Mutating a nanobody against an XRE family transcriptional regulator

The target, an XRE family transcriptional regulator from Bifidobacteriaceae: MSNLDYNLPEPTKAQLEYARYLSRFQAPRERRTLFARTESDIAAAFREETANHSWNADDLASQAGIDPRFADALLQRGEAPIEAVFSAADALGIDIAALPLSSLGNTR

The starting nanobody: QVQLVESGGALVQPGGSLRLSCAASGFTSSINAVRWYRQAPGKEREWVAGMRVPSGFKSYEDSVKGRFTISRDDARNTVYLQMNSLKPEDTAVYYCNVYAGRDYWGQGTQVTVSS

Predicted starting complex, target first:
């Protein structure tokens, strides 16, 4: 649960109507939106989704096409080059909405 | 039956370029990801580059970033590694890896960078 959700402005009428329109198409329930404030949030979310797929770290690396060391670091500490984070997220069905500033500076 | 056939390995001078190819055939499952690994004499096999196939996201080991490019020709089921500005430390056997429900490996192709 993100702290940002508690202070969001009230949606406009147009935003509400568009949200109702989208709900008719029944967005895939297996995709998860991640709003990470810290690298710990990244690690927790990615561990949870990796477990939901019955994968270990090597499976995640293989599915995402990334260095196994990045998969390990991602699951343990939420630390990986930004490209590896997005590759792993795509494999796990995670839509990244926000990342902490430390992850943005980790461009490797 | 699944086959990965690598080609393009050669002897080149420092600063030269090579393009490695990995022709993939016989896959009955969707290909999820493709990777290149390399193994230099006396060293462990190490990851060089990878691509998540559905999204196209690519990533690279630090020492090759900016010099190597992984790509894929979807129509030909072929994975490439374009290697520019080659250095003696790039000397290794290069392996193609494809993940499609499990890992599949090619036989390797030798790249030697020497004066």
């Amino acid at each position: 649960m993100s702290n940002l959700d508690y202070n969001l402005p009230e949606p406009t009428k147009a935003q509400l109507e568009y949200a109702r329109y989208l709900s008719r198409f029944q967005a895939p329930r297996e995709r998860r939106t991640l709003f990470a404030r810290t690298e710990s949030d990244i690690a927790a979310a990615f561990r949870e989704e990796t477990a939901n797929h019955s994968w270990n770290a090597d499976d995640l690396a293989s599915q995402a096409g990334i260095d196994p060391r990045f998969a390990d670091a991602l699951l343990q500490r939420g630390e990986a080059p930004i490209e590896a984070v997005f590759s792993a997220a795509d494999a796990l069905g995670i839509d990244i909405a926000a990342l902490p500033l430390s992850s943005l500076g980790n461009t490797r | 039956q699944v086959q990965l056939v690598e080609s393009g390995g050669a002897l080149v001078q420092p600063g030269g370029s090579l393009r490695l190819s990995c022709a993939a055939s016989g896959f009955t499952s969707s290909i999820n990801a493709v990777r290149w690994y390399r193994q230099a004499p006396g060293k462990e096999r190490e990851w060089v580059a990878g691509m998540r196939v559905p999204s196209g996201f690519k990533s690279y080991e630090d020492s090759v970033k900016g010099r190597f490019t992984i790509s894929r020709d979807d129509a030909r089921n072929t994975v490439y590694l374009q290697m520019n500005s080659l250095k003696p430390e790039d000397t290794a056997v290069y392996y193609c890896n494809v993940y499609a429900g499990r890992d599949y490996w090619g036989q390797g192709t030798q790249v030697t960078v020497s004066s």

The site comprises a helical stretch of the target at Ala61 to Ala64, a loop at Gly65 to Asp67, and further helical residues: Pro68, Phe70, Glu83, Phe86, Ser87, Asp90 and Ala91. The nanobody's CDR1 and CDR3 gather around target Ser62, its CDR2 faces Asp90, and its framework Trp47 lies against Ile66, Asp67 and Phe70.

All structures and binding outcomes here are computed, not measured. Residues are numbered sequentially along each chain, not by an antibody scheme. Each candidate is built from the parent, the best design so far, and compared with it.

1. With Ser55Thr and Ser59Tyr in CDR2, the binder is predicted to underperform the parent by a wide margin. Ser55 hydrogen-bonds to target Asp90, while Ser59 only grazes Gly65, Ile66 and Glu83. Both replacements add bulk and may crowd the interface, but the candidate has no reliable pose to show this. The parent stays.

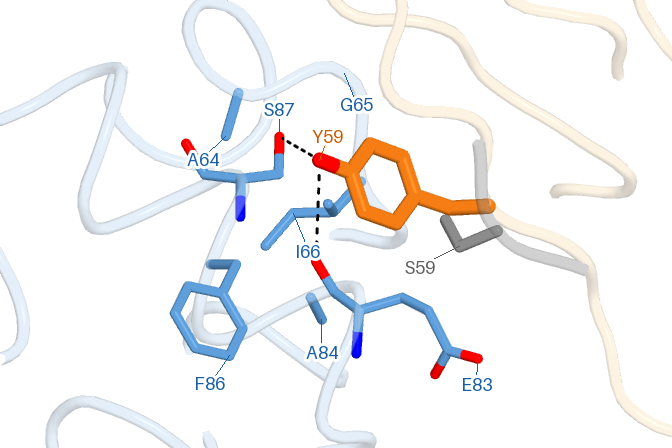
Ser59Tyr near target Gly65, Ile66 and Glu83, with the old side chain gray, the new one orange and target residues blue. These views use one predicted model apiece and draw its polar contacts as dashes; a bond that most other predictions lack is treated as absent in the text.

2. With Phe57Ile in CDR2 and Arg102Lys in CDR3, the modelled grip on the target is tighter than before. Phe57 rests against target Phe86, Ser87 and Asp90; the smaller, branched isoleucine trades Asp90 for Glu83. Neither residue at 102 makes a lasting contact. A better fit at 57 is plausible, though the mutations are not separated. Both carry forward.

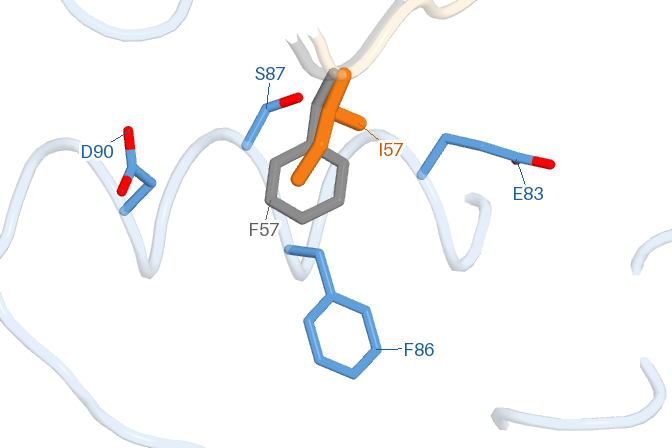
Phe57Ile beside target Glu83, Phe86, Ser87 and Asp90.

3. Arg35Ser in CDR1 pushes predicted binding sharply downward. The parent's arginine lies against target Gly65 and hydrogen-bonds to Ser62 and the Ile66 backbone. Serine seems too short to do this work and merely brushes Gly65. A new contact between binder Trp47 and target Pro68 does not compensate, and Arg35 stays.

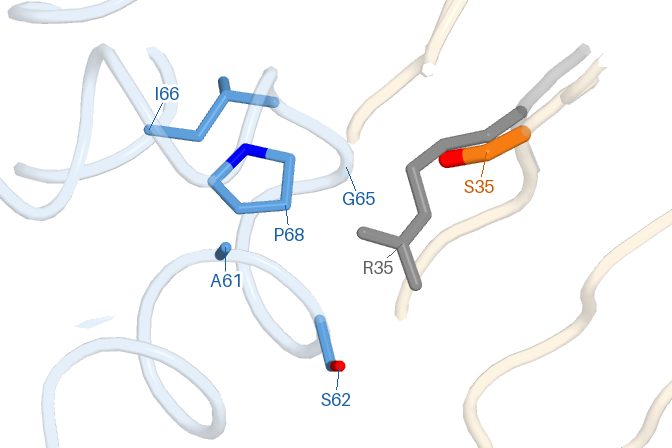
Arg35Ser with target Ser62, Gly65 and Ile66.

4. The Asp103Asn variant, altered in CDR3, should bind the target more tightly than the parent. Asparagine keeps the hydrogen bond to target Ser62 while shedding a negative charge, which may suit a site bearing several acidic residues. Elsewhere, binder Lys65 gains a salt bridge to target Glu83. This candidate becomes the parent.

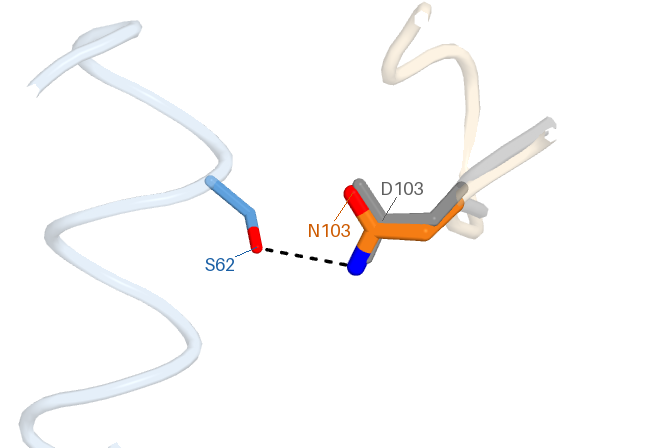
Asp103Asn next to target Ser62.

5. Together, Arg52His and Ile57Leu in CDR2 greatly reduce predicted affinity. Arg52 forms a salt bridge with target Asp90, hydrogen-bonds to the Gln63 backbone and packs against Ala64, Ser87, Asp90 and Ala91. Histidine is shorter and mostly uncharged, while leucine reshapes the side chain facing Phe86. Either could contribute, and the model cannot place the candidate with confidence. Neither is kept.

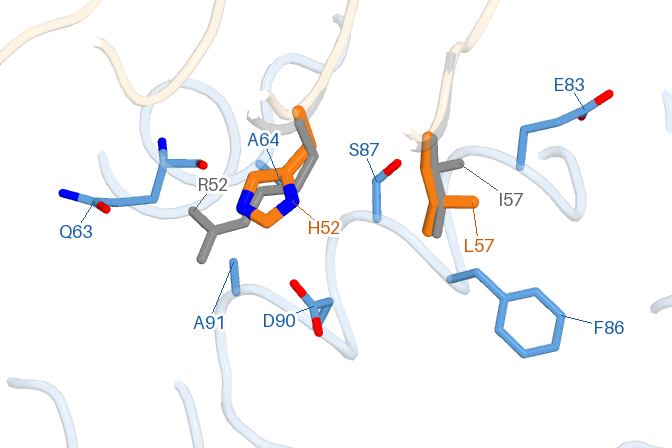
Arg52His and Ile57Leu with target Gln63, Phe86, Ser87 and Asp90.

6. With Asn103Thr introduced in CDR3, computed affinity falls. Threonine loses the hydrogen bond to target Ser62, and the salt bridge from binder Lys65 to target Glu83 also disappears. Being neutral and polar is apparently not enough here; the side chain probably needs sufficient reach too. Asn103 stays.

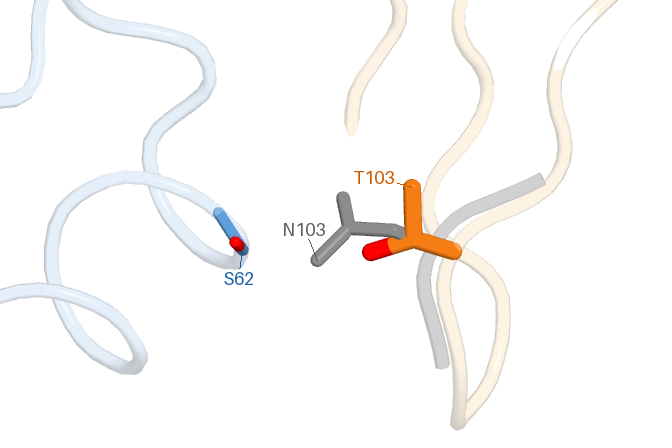
Asn103Thr next to target Ser62.

7. With Ala33Ser in CDR1, the binder is predicted to outbind the parent. Alanine only skims target Ser62 through Gly65, whereas serine hydrogen-bonds to the Ser62 backbone. The added hydroxyl seems to turn a loose approach into a specific polar contact with little extra bulk. This candidate becomes the parent.

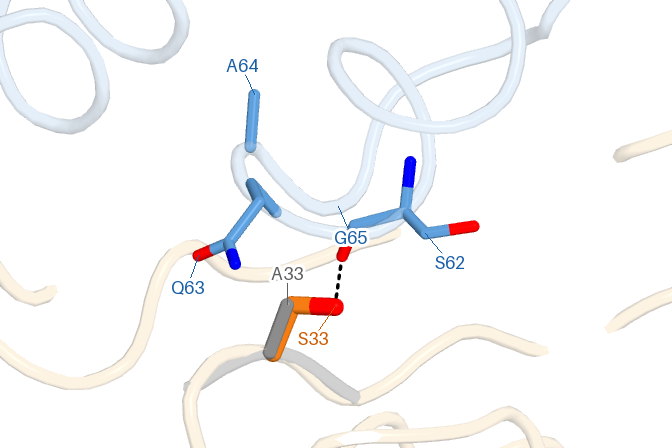
Ala33Ser beside target Ser62, Gln63, Ala64 and Gly65.

8. With Asn32His in CDR1 and Ser55His in CDR2, the modelled grip is far looser than before. Position 32 hardly meets target Gln63 in either form. Ser55 packs against target Asp90 in this parent, but histidine makes only glancing contact, and binder Arg52 loses its packing on target Ser87. The ring at 55 may disturb CDR2, though its effect is not isolated. Both mutations are dropped.

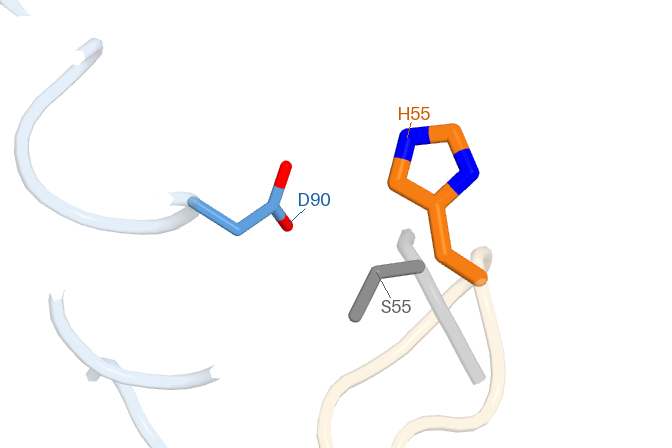
Ser55His next to target Asp90.

9. Arg52Asn in CDR2 pushes computed binding steeply downward. Asparagine still touches target Ser87 and finds a hydrogen bond to the Ala64 backbone. However, it gives up the Asp90 salt bridge, the Gln63 backbone bond and most of the packing. A short, neutral side chain seems unable to span both parts of the site. Arg52 stays.

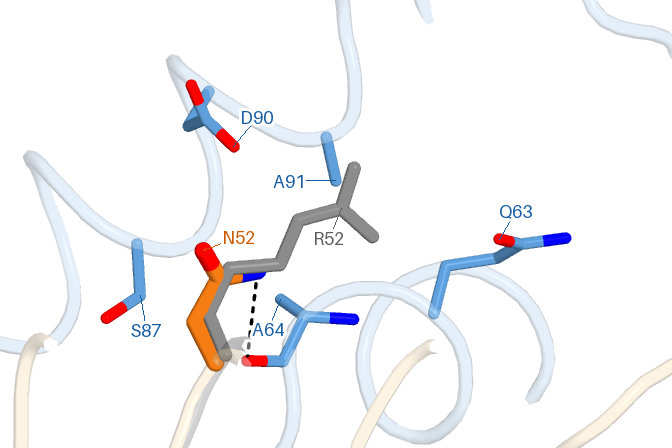
Arg52Asn among target Gln63, Ala64, Ser87, Asp90 and Ala91.

10. The variant combining Ser59Arg in CDR2 with Asn103Thr in CDR3 should bind much less tightly than the parent. No dependable pose emerges. Thr103 alone gave up the bond to target Ser62 in candidate 6, and the larger drop here suggests that arginine adds a cost. Although target Glu83 offers an opposite charge nearby, position 59 may lack room. The parent is unchanged.

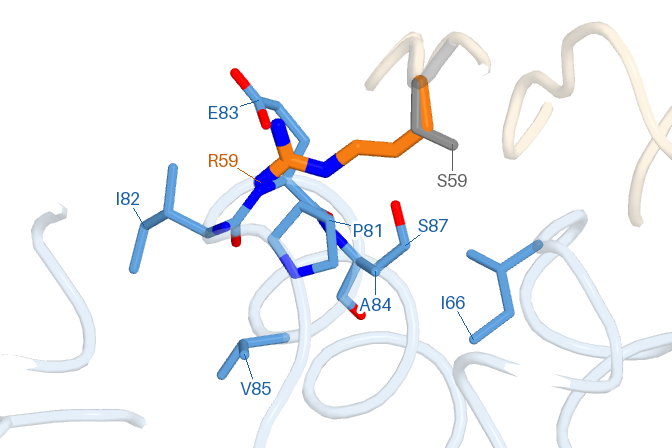
Ser59Arg laid onto the parent's pose, near target Ile66, Glu83 and Ala84.

11. Val34Asn in CDR1 and Pro54Phe in CDR2 together strongly reduce predicted affinity. The original residues lightly touch target Gly65 and Asp90, respectively, and neither replacement holds a contact. Neighbors shift: binder Ile57 moves from target Glu83 to Asp90, Ser55 swaps packing on Asp90 for a hydrogen bond, and Arg35 gains packing on Ser62. These changes do not readily explain the loss; the valine and proline may support the binder's own shape. Both are retained.

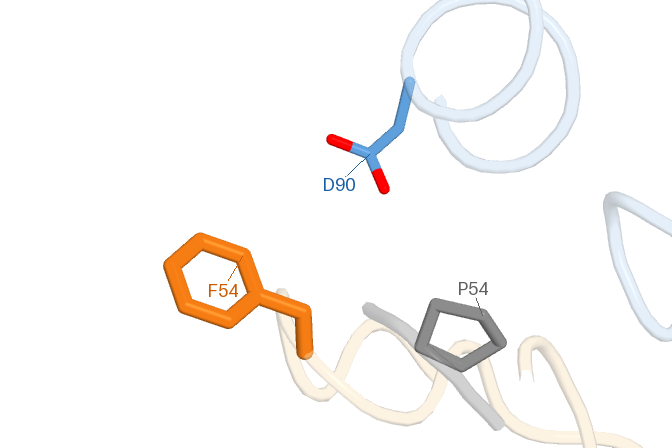
Pro54Phe near target Asp90.

12. With Arg52Phe introduced in CDR2, predicted affinity falls steeply, and the binder has no well-defined pose. Phenylalanine offers a broad surface but can neither pair with target Asp90 nor donate a side-chain hydrogen bond to the Gln63 backbone. Bulk alone appears insufficient, and Arg52 stays.

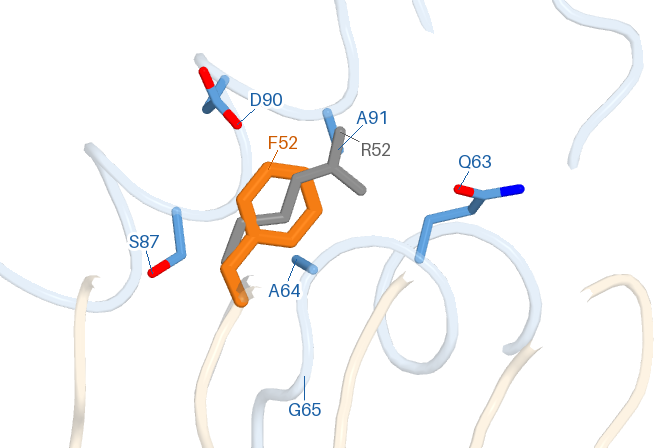
Arg52Phe laid onto the parent's pose, among target Gln63, Ala64, Ser87 and Asp90.

13. With Ser33Gly in CDR1, the binder is predicted to fall far short of the parent, and its placement is uncertain. Glycine removes the hydroxyl that bonds to the backbone of target Ser62. Alanine also lacks that hydroxyl yet supported a pose, so added flexibility or an unfilled space may matter too. Ser33 stays.

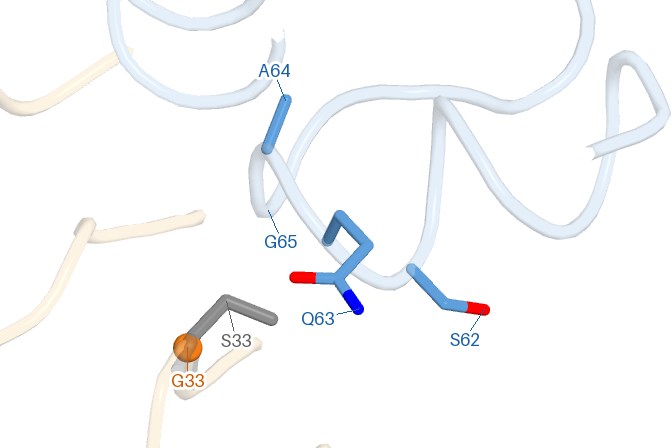
Ser33Gly laid onto the parent's pose, beside target Ser62 through Gly65.

14. The Arg35Trp variant, altered in CDR1, has a much looser predicted grip than before. No convincing pose is found. A rigid indole probably cannot reproduce arginine's hydrogen bonds to target Ser62 and the Ile66 backbone. With both a small and a large replacement faring badly, flexible polar reach looks important. Arg35 stays.

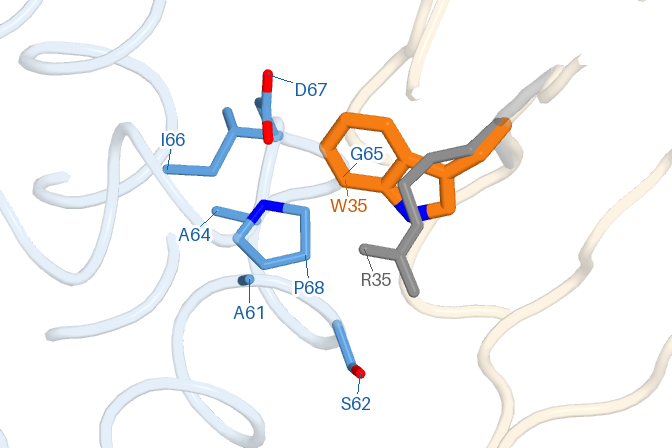
Arg35Trp laid onto the parent's pose, near target Ser62, Gly65 and Ile66.

15. Ile57Phe in CDR2 and Asn103His in CDR3 push modelled binding far downward. Phenylalanine again contacts target Asp90 in place of Glu83, while histidine both bonds to and packs against Ser62. Binder Arg35 exchanges its Ser62 hydrogen bond for one to the Ala61 backbone, Asn32 gains packing on Gln63, and Ser55 bonds to Asp90. Extra contacts evidently need not help. Displacing Arg35 may be costly, but neither mutation can be singled out, and both are dropped.

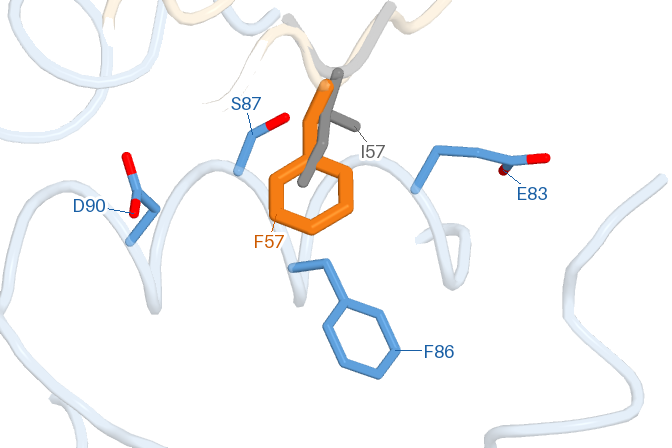
Ile57Phe beside target Glu83, Phe86, Ser87 and Asp90.

16. The Arg52Leu variant, altered in CDR2, should bind far less tightly than the parent. The model settles on no trustworthy pose. Leucine might mimic part of arginine's hydrocarbon stem, but it lacks the charged tip that engages target Asp90 and the Gln63 backbone. Arg52 stays.

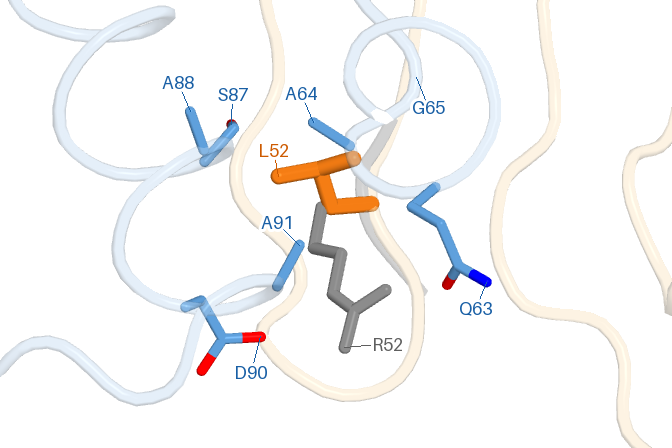
Arg52Leu laid onto the parent's pose, among target Gln63, Ala64, Ser87 and Asp90.

The best design overall is candidate 7, carrying Ala33Ser, Phe57Ile, Arg102Lys and Asp103Asn. It is predicted to bind far better than the starting nanobody, with a confidently modelled interface.

Its sequence: QVQLVESGGALVQPGGSLRLSCAASGFTSSINSVRWYRQAPGKEREWVAGMRVPSGIKSYEDSVKGRFTISRDDARNTVYLQMNSLKPEDTAVYYCNVYAGKNYWGQGTQVTVSS

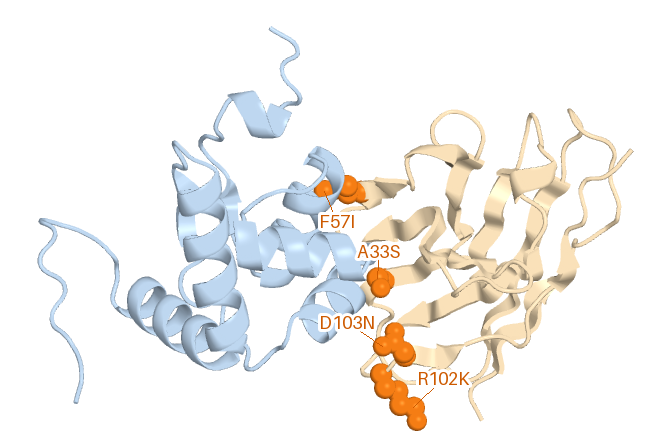
The final complex, with the target pale blue, the binder pale orange and side chains that differ from the start as orange spheres.

Against this target, the predictions favor long, positively charged side chains at binder positions 52 and 35. Arg52 links target Asp90 to the Gln63 backbone, and Arg35 links Ser62 to the Ile66 backbone. Around target Ser62, they also favor a small hydroxyl at binder position 33 and a neutral amide at 103.

Packing comes from binder Trp47 on target Ile66, Asp67 and Phe70, and Tyr99 on Ser62 and Gln63, though neither is varied here. Binder Ile57, against target Glu83, Phe86 and Ser87, appears preferable to phenylalanine, but only on the evidence of paired mutations.

The predictions argue against replacing either arginine, and against glycine at 33 or threonine at 103. More tentatively, since these changes are only tried in pairs, they discourage enlarging Ser55 or Ser59 and altering Val34 or Pro54.